# Swapping nanobody side chains against a DeoR family regulator

A tryptophan sits in a loop near the end of our target, a DeoR family transcriptional regulator from Burkholderiales (possibly just one domain of it). The starting binder, a nanobody, surrounds that ring and reaches across to a neighboring helix.

Target: MRTRSAALAVNERQRKILERLMEAGDGGFLGGMTADKYSKITGASKATATRDLADLLQKDLLLVEGVGKATRYVVNVAGWNGTPG

Starting nanobody: QVQLVESGGGLVQPGGSLRLSCAASGFTIDDFIMAWFRQAPGKEREGVSWLLADSGAATYVDSVKDRFTISRHNANNTVYLQMNMLKPEDTAIYYCAAKAFLNVPGIDPTRAYWGQGTQVTVSS

Predicted starting complex, target first:
């Protein structure tokens, strides 16, 4: 098992969520991840889930889709920053 | 120094297959999300497939599901894209990309790293 320092890039909760989204495929958990689902899967508080998800957005690892109550987080499979080569 | 080098592109007939390789140096792929993107002439770059190289978990855009398979060989620090049942619509420059998801000294986790691309042309 590789030793990691998740606190600086992503933490253990965030890694688990990314892995689950990748395994679930393009649709994720049928419309992606929510703060509530994040909390249930990781055991974190809603406040922690919101901060963790916002951090993943800032790192361009997730995207936000939908509006209002339909807001979902999905793996960022488009618009990665930078240019080839 | 982070480098990604794609290879394996070429000219192939519709229905054919190609296997793309992405050799990584300057980091170990285990700590990264590895991805393939493509850009067709006159179009915006689009994601094709993504791999969490630590676990092997992968996802694909709908248009390539069941035809393309992303995989890795961690000992060689290399990611592959097996492309089967190729269509003219798959013609593009294919880019390997990496984004850290674990703490890696000297790596900015908000930045994606890119190769220079390899051309795939599907034509009769």
């Amino acid at each position: 098992m590789r030793t990691r320092s998740a606190a600086l890039a992503v933490n253990e909760r965030q890694r688990k969520i990314l892995e689950r989204l990748m395994e679930a495929g393009d649709g994720g958990f049928l419309g992606g991840m929510t703060a509530d689902k994040y909390s249930k899967i990781t055991g974190a508080s809603k406040a922690t889930a919101t901060r963790d998800l916002a951090d993943l957005l800032q790192k361009d690892l997730l995207l936000v889709e939908g509006v209002g109550k339909a807001t979902r987080y999905v793996v960022n499979v488009a618009g990665w920053n930078g240019t080839p080569g | 120094q982070v480098q990604l080098v794609e290879s394996g592109g070429g000219l192939v007939q519709p229905g054919g297959s190609l296997r793309l390789s992405c050799a990584a140096s300057g980091f170990t792929i285990d700590d990264f999300i590895m991805a393939w993107f493509r850009q067709a002439p006159g179009k915006e770059r689009e994601g094709v497939s993504w791999l969490l190289a630590d676990s092997g978990a992968a996802t694909y855009v709908d248009s390539v599901k069941d035809r393309f398979t992303i995989s890795r060989h961690n000992a060689n620090n290399t990611v592959y894209l097996q492309m089967n049942m190729l269509k003219p619509e798959d013609t593009a420059i294919y880019y390997c990309a990496a984004k850290a998801f674990l703490n890696v000294p000297g790596i900015d986790p908000t930045r994606a790293y890119w190769g220079q691309g390899t051309q795939v042309t599907v034509s009769s």

All structures and binding outcomes here are computed, and none is measured. Numbering runs sequentially along each chain rather than following an antibody scheme. Every swap is in the binder, and each design is built on and compared with the reference, the best design so far.

## Design 1: Ser55→Arg + Thr59→Met + Leu102→Ile

In CDR2, Ser55 hydrogen-bonds to target Glu19, while Thr59 touches target Met22 and Gly25 and bonds to the Asp26 backbone. In CDR3, Leu102 rests on target Arg4. Consider these swaps together, which tend to leave predicted binding alone.

Arg55 forms salt bridges with target Glu12 and Glu19 but nears the positive Arg15. Met59 trades the hydrogen bond for target Val77, and Ile102 shifts to target Ala9. Gains and losses may cancel, and the reference stays.

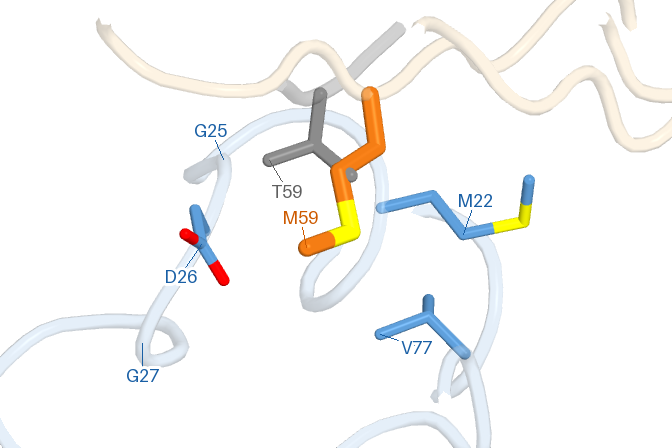
Thr59→Met near target Met22, Gly25, Asp26 and Val77, with the old side chain gray, the new one orange and target residues blue. Throughout, dashed lines are the polar contacts of just the one model drawn; the text follows the consensus of the predictions, so the two can differ.

## Design 2: Asp30→Gly + Leu52→Thr + Pro109→Ser

Asp30 in CDR1 pairs with target Arg2, Leu52 lies against target Glu19 and Met22, and Pro109 grazes target Leu8 and Ala9. Carrying these swaps, the binder forms a weaker predicted interaction than the reference.

No reliable pose emerges. Losing a charge pair and a hydrophobic contact could both hurt, but their effects cannot be separated.

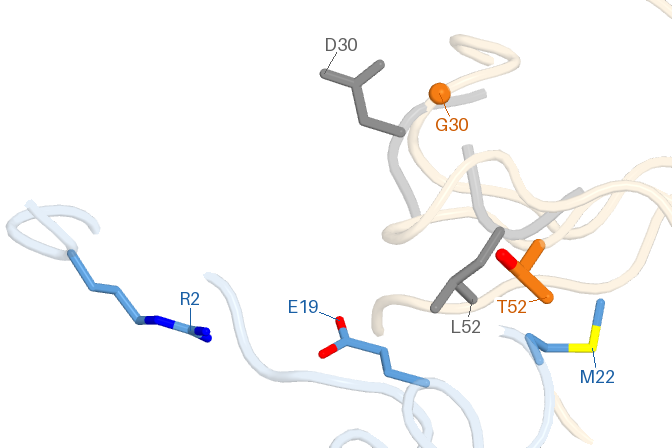
Leu52→Thr and Asp30→Gly with target Arg2, Glu19 and Met22.

## Design 3: Ala57→Ile + Pro109→Ile + Thr110→Trp

Ala57 touches target Glu23, Pro109 skims the target's N-terminal loop, and Thr110 has no lasting partner. All three are enlarged, and the computed outcome is essentially no change.

Ile57 adds target Glu19, Ile109 meets target Ala9, and Trp110 reaches target Gln58 and Lys59. Binder Ser55 loses its hydrogen bond, which may offset the extra packing. The swaps are dropped.

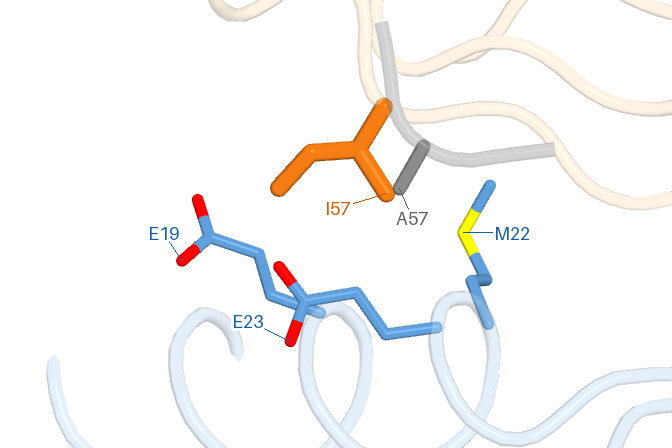
Ala57→Ile beside target Glu19, Met22 and Glu23.

## Design 4: Phe101→Leu

Phe101 in CDR3 pairs backbone to backbone with target Val10 and leans on Val10 and Arg15. With leucine introduced, predicted affinity rises.

Leu101 extends the backbone pairing to target Ala9, while binder Ile33 and Leu52 gain target Leu61 and Leu18, respectively. A smaller hydrophobic side chain probably lets the surfaces settle closer. This becomes the reference.

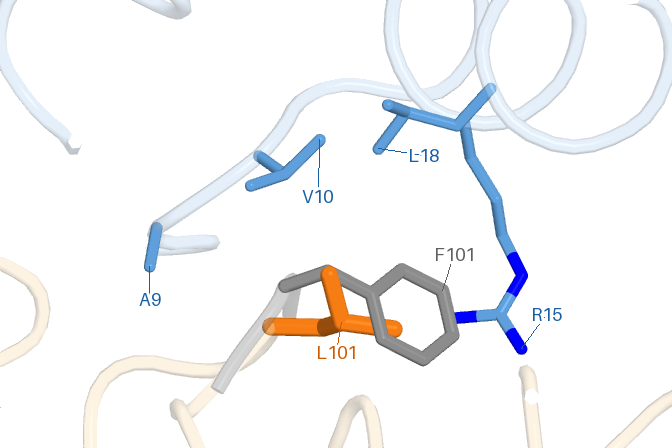
Phe101→Leu among target Ala9, Val10, Arg15 and Leu18.

## Design 5: Ser55→Arg + Leu102→Ile

Ser55 now only brushes target Glu19, and Leu102 contacts target Arg4 and Leu8. The binder with both swaps is predicted to outbind the reference.

Arg55 bridges target Glu12 and Glu19, acids on the same helix face, while Ile102 makes only glancing contacts. The salt bridges are the likelier cause, though neither swap is isolated. Design 1 gained nothing from this pair alongside Met59 and Phe101, so context seems to matter. Both swaps are kept.

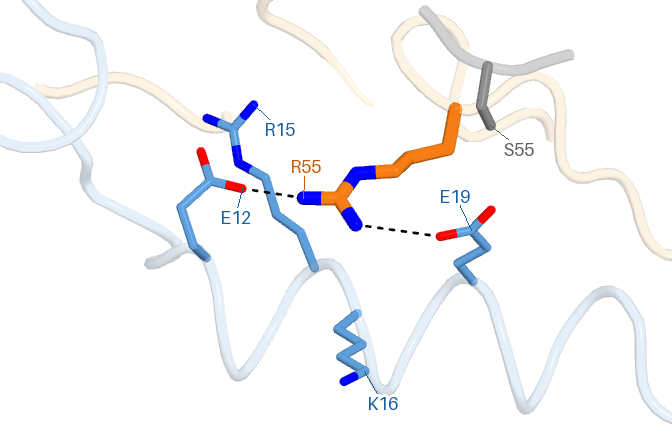
Ser55→Arg facing target Glu12, Arg15, Lys16 and Glu19.

## Design 6: Leu101→Phe

Leu101 bonds to the backbone of target Ala9 and Val10, and now contacts Arg15 too. Restoring phenylalanine: a far worse binder in the prediction.

No dependable pose is found. The starting design accommodated this ring, so Arg55 and Ile102 may favor an arrangement with less room for it. Leucine stays.

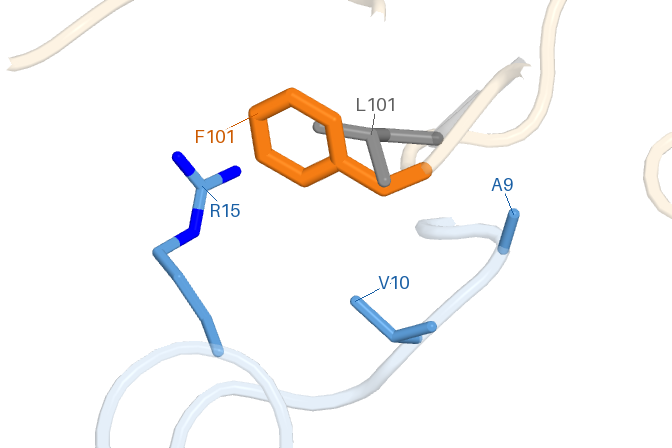
Leu101→Phe with target Ala9, Val10 and Arg15.

## Design 7: Trp50→Phe + Leu52→Ile + Asn103→Leu

Trp50 in CDR2 spans target Met22, Leu61, Val75 through Val77, and Trp80, bonding to the Asn76 backbone. Leu52 covers target Leu18, Glu19 and Met22, and Asn103 lies along target Ala7 and Ala9. Consider this combination, which tends to worsen modelled binding.

Ile52 keeps its partners and Leu103 adds packing, but Phe50 retains only target Val77 and Trp80. Its smaller ring, which cannot donate a hydrogen bond, is the main suspect. The reference stands.

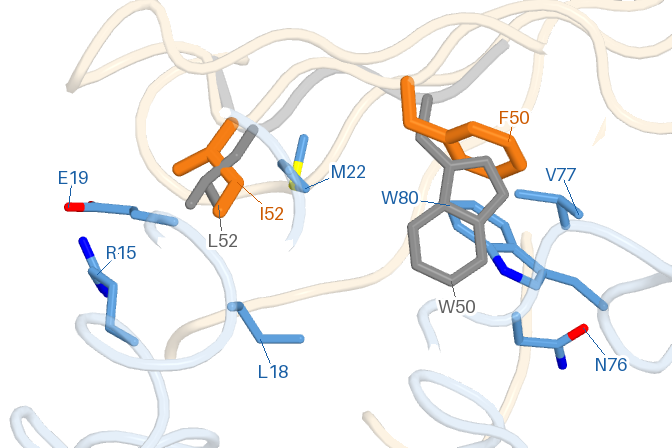
Trp50→Phe and Leu52→Ile with target Leu18, Glu19, Met22, Asn76, Val77 and Trp80.

## Design 8: Thr59→Met + Asn103→Ile + Thr110→Arg

Thr59 touches target Met22, Asn103 pairs with the target Ala7 backbone and touches Ala9, and Thr110 lacks a steady contact. Carrying these swaps, the binder is expected to grip more strongly than the reference.

Met59 extends to target Gly25 and Val75. Ile103 keeps the backbone pairing and covers target Ala7, Leu8 and Ala9, a stretch suited to nonpolar side chains. Arg110 meets target Gln58, and its backbone bonds to target Asn81. Any of these could contribute, and all carry forward.

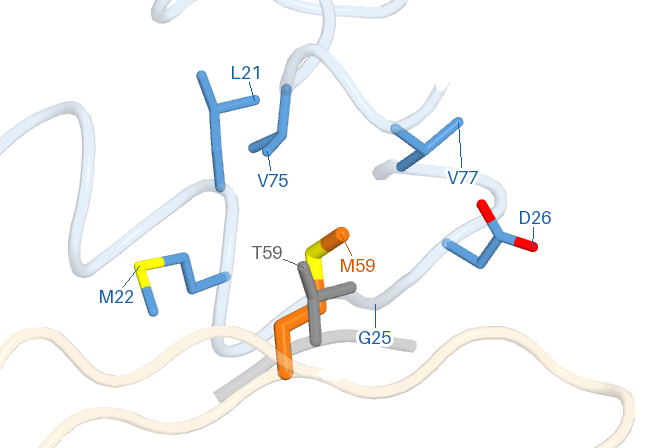
Thr59→Met near target Met22, Gly25, Val75 and Val77.

## Design 9: Ala112→Asn

Ala112 in CDR3 sits against target Trp80. It becomes asparagine, and the predicted outcome is a decline.

Asn112 still touches Trp80 and bonds to the target Asn81 backbone, but binder Ile33 loses target Leu61 and binder Gly47 loses its backbone bond to target Val77. A larger, polar group may disturb the fit around the ring. Alanine stays.

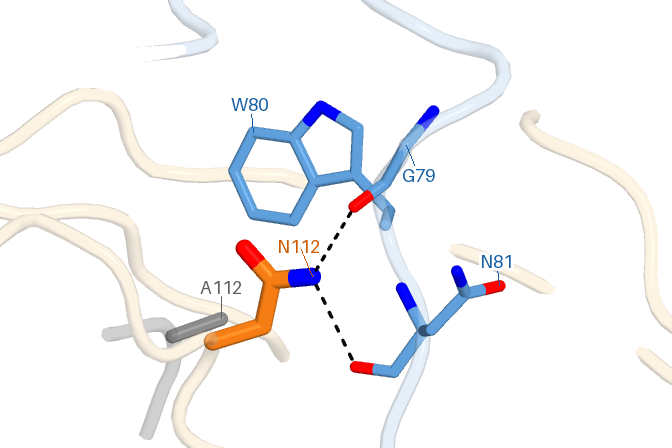
Ala112→Asn beside target Gly79, Trp80 and Asn81.

## Design 10: Leu51→Pro + Leu52→Ala + Arg55→Val

Leu51 scarcely reaches target Met22, Leu52 presses on target Glu19 and Met22, and Arg55 bridges target Glu12 and Glu19. With these swaps introduced, computed affinity falls sharply.

The complex has no trustworthy pose. Valine cannot form salt bridges, alanine offers little packing, and proline may distort CDR2. None is kept.

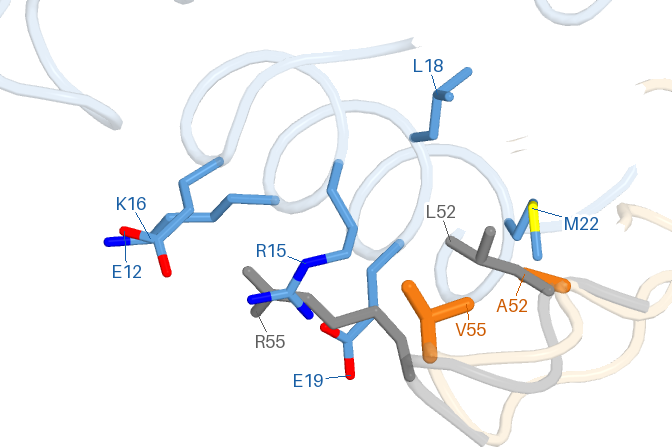
Arg55→Val and Leu52→Ala with target Glu12, Arg15, Glu19 and Met22.

## Design 11: Leu101→Glu + Arg111→Glu

Leu101 nestles against target Val10 and Arg15, while Arg111 grazes target Asn81. The binder with both glutamates is predicted to underperform the reference.

Glu101 keeps the backbone pairing and forms salt bridges with target Arg2 and Arg15, but binder Asp54 loses its own bridge to Arg15. Glu111 remains peripheral. The new charge pairs may not repay the cost of taking an acid out of water. The reference holds.

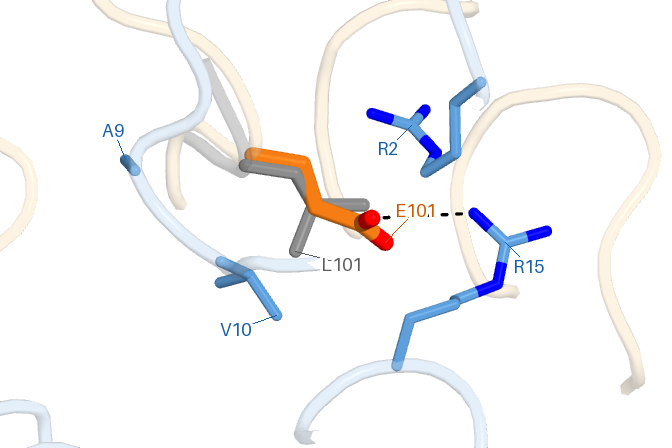
Leu101→Glu among target Arg2, Ala9, Val10 and Arg15.

## Design 12: Ile33→Met + Ala58→Ile + Arg111→Gln

Ile33 in CDR1 contacts target Leu61 and Trp80. Ala58 and Arg111 lie at the fringe, near target Met22 and Asn81, respectively. These swaps together: a better predicted binder.

Met33 keeps both partners and adds target Met22, plausibly because its long, flexible chain fills more of this hydrophobic patch. Ile58 and Gln111 stay marginal, and binder Pro109 gains target Lys59. All three swaps enter the reference, sharing the credit.

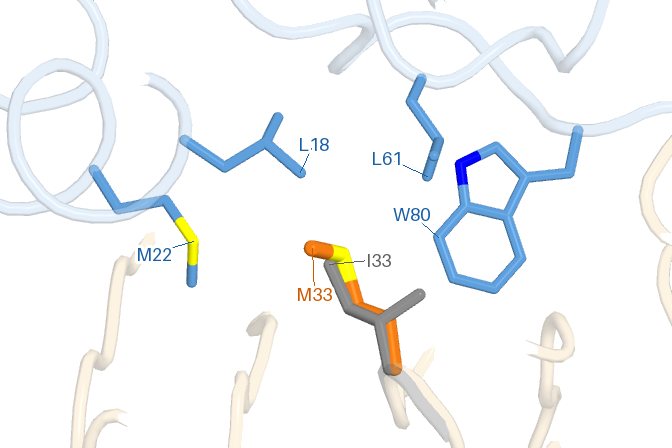
Ile33→Met with target Leu18, Met22, Leu61 and Trp80.

## Design 13: Ala97→Phe + Leu101→Trp

Ala97 in CDR3 lies against target Trp80, and Leu101 against target Val10 and Arg15. Consider two aromatic rings here, which greatly worsen predicted binding.

No convincing pose results. Crowding is plausible at either position and would agree with design 6. Both swaps are discarded.

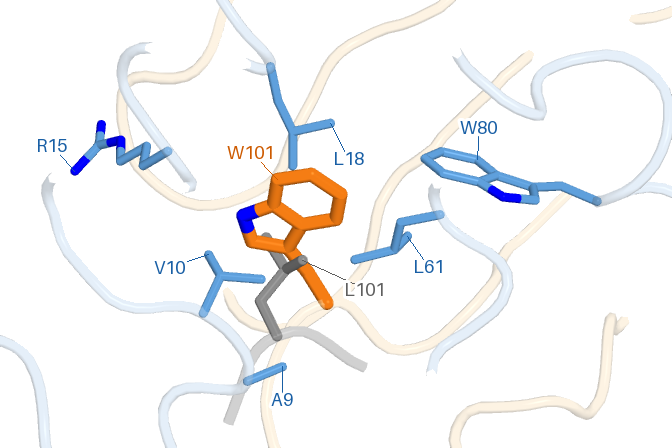
Leu101→Trp with target Val10, Arg15, Leu18, Leu61 and Trp80.

## Design 14: Asp54→Asn

Asp54 in CDR2 pairs with target Arg15 but also lies near the negative Glu12. Carrying asparagine, the binder forms a modelled interaction that roughly matches the reference.

Asn54 only brushes Arg15. Attraction and repulsion vanish together and probably balance. Aspartate is retained.

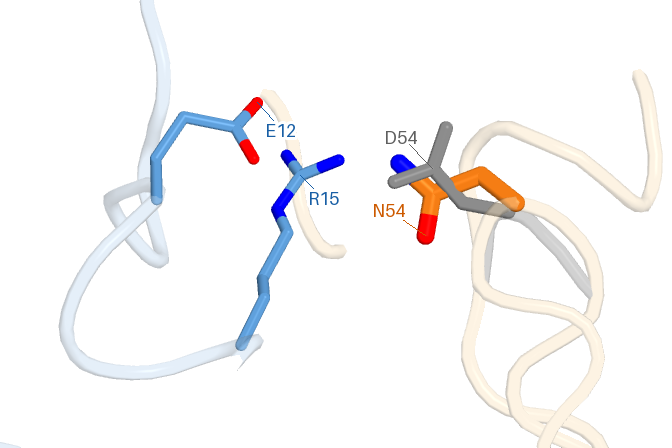
Asp54→Asn near target Glu12 and Arg15.

## Design 15: Leu51→Ile + Arg55→Lys + Lys99→Asp

Leu51 skims target Met22, and Arg55 bridges target Glu12 and Glu19. Lys99 in CDR3 lies across target Leu61 and Trp80 and bonds to the target Lys59 backbone. These changes are made, and the predicted outcome is a steep decline.

The pose is too uncertain to read. Lys55 at least keeps its charge, so suspicion falls on Asp99, which is short and puts an acid near target Asp60. The reference is unchanged.

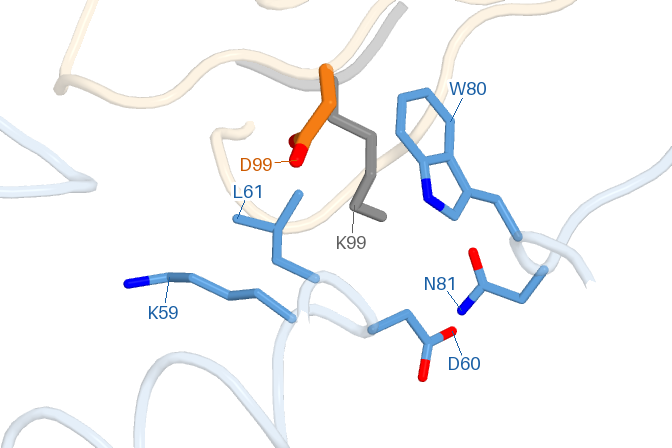
Lys99→Asp, laid onto the earlier design's pose, with target Lys59, Asp60, Leu61 and Trp80.

## Design 16: Met33→Ile + Ile102→Leu + Ile103→Asn

Met33 contacts target Met22, Leu61 and Trp80. Ile102 lightly touches the target's N-terminal loop, where Ile103 covers Ala7 through Ala9. With the starting residues restored, expected affinity falls.

Ile33 keeps only target Trp80, Leu102 remains marginal, and Asn103 keeps only target Ala9, losing the backbone pairing. This suggests that packing at 33 and 103 matters, without separating the two. The reversions are dropped.

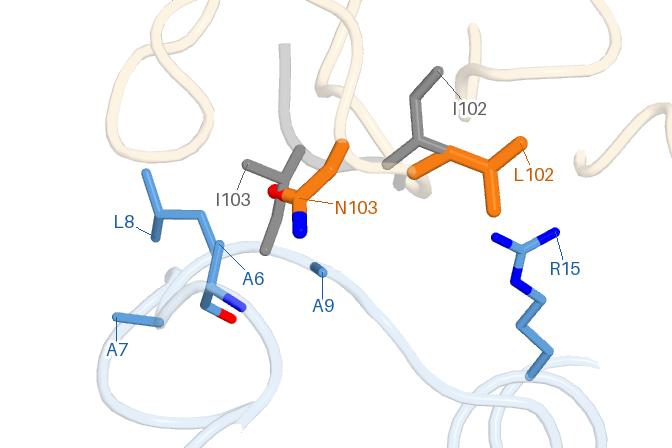
Ile103→Asn and Ile102→Leu along target Ala6, Ala7, Leu8, Ala9 and Arg15.

## The resulting binder

Design 12 is best overall, with a confidently modelled interface and far better predicted binding than the start. It carries Ile33→Met + Ser55→Arg + Ala58→Ile + Thr59→Met + Phe101→Leu + Leu102→Ile + Asn103→Ile + Thr110→Arg + Arg111→Gln.

Final sequence: QVQLVESGGGLVQPGGSLRLSCAASGFTIDDFMMAWFRQAPGKEREGVSWLLADRGAIMYVDSVKDRFTISRHNANNTVYLQMNMLKPEDTAIYYCAAKALIIVPGIDPRQAYWGQGTQVTVSS

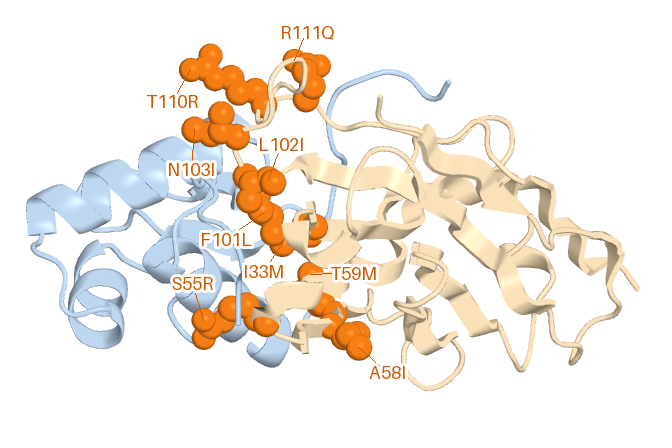
The whole final complex, target pale blue and binder pale orange, with side chains that differ from the start as orange spheres.

## What this target wants

The predictions favor a close hydrophobic cradle for target Trp80: binder Met33, Phe37, Trp50, Trp114 and the long chain of Lys99, with small alanines at 35, 97 and 112. On the target helix, they favor binder Leu52 and Met59 against Met22, and Arg55 spanning Glu12 and Glu19. The charge at binder position 54 appears dispensable.

Along target Ala7 through Val10, they favor backbone pairing supported by aliphatic side chains at binder positions 101 and 103. Leu101 has the clearest support, because it was tested alone in both directions.

They disfavor an aromatic ring at 101 and asparagine at 112. With less certainty, since these swaps came in groups, they also disfavor acids at 99 or 101, bulk at 97, and smaller side chains at 50 or 52. An added salt bridge or hydrogen bond is no assurance of better predicted binding when neighboring contacts are lost.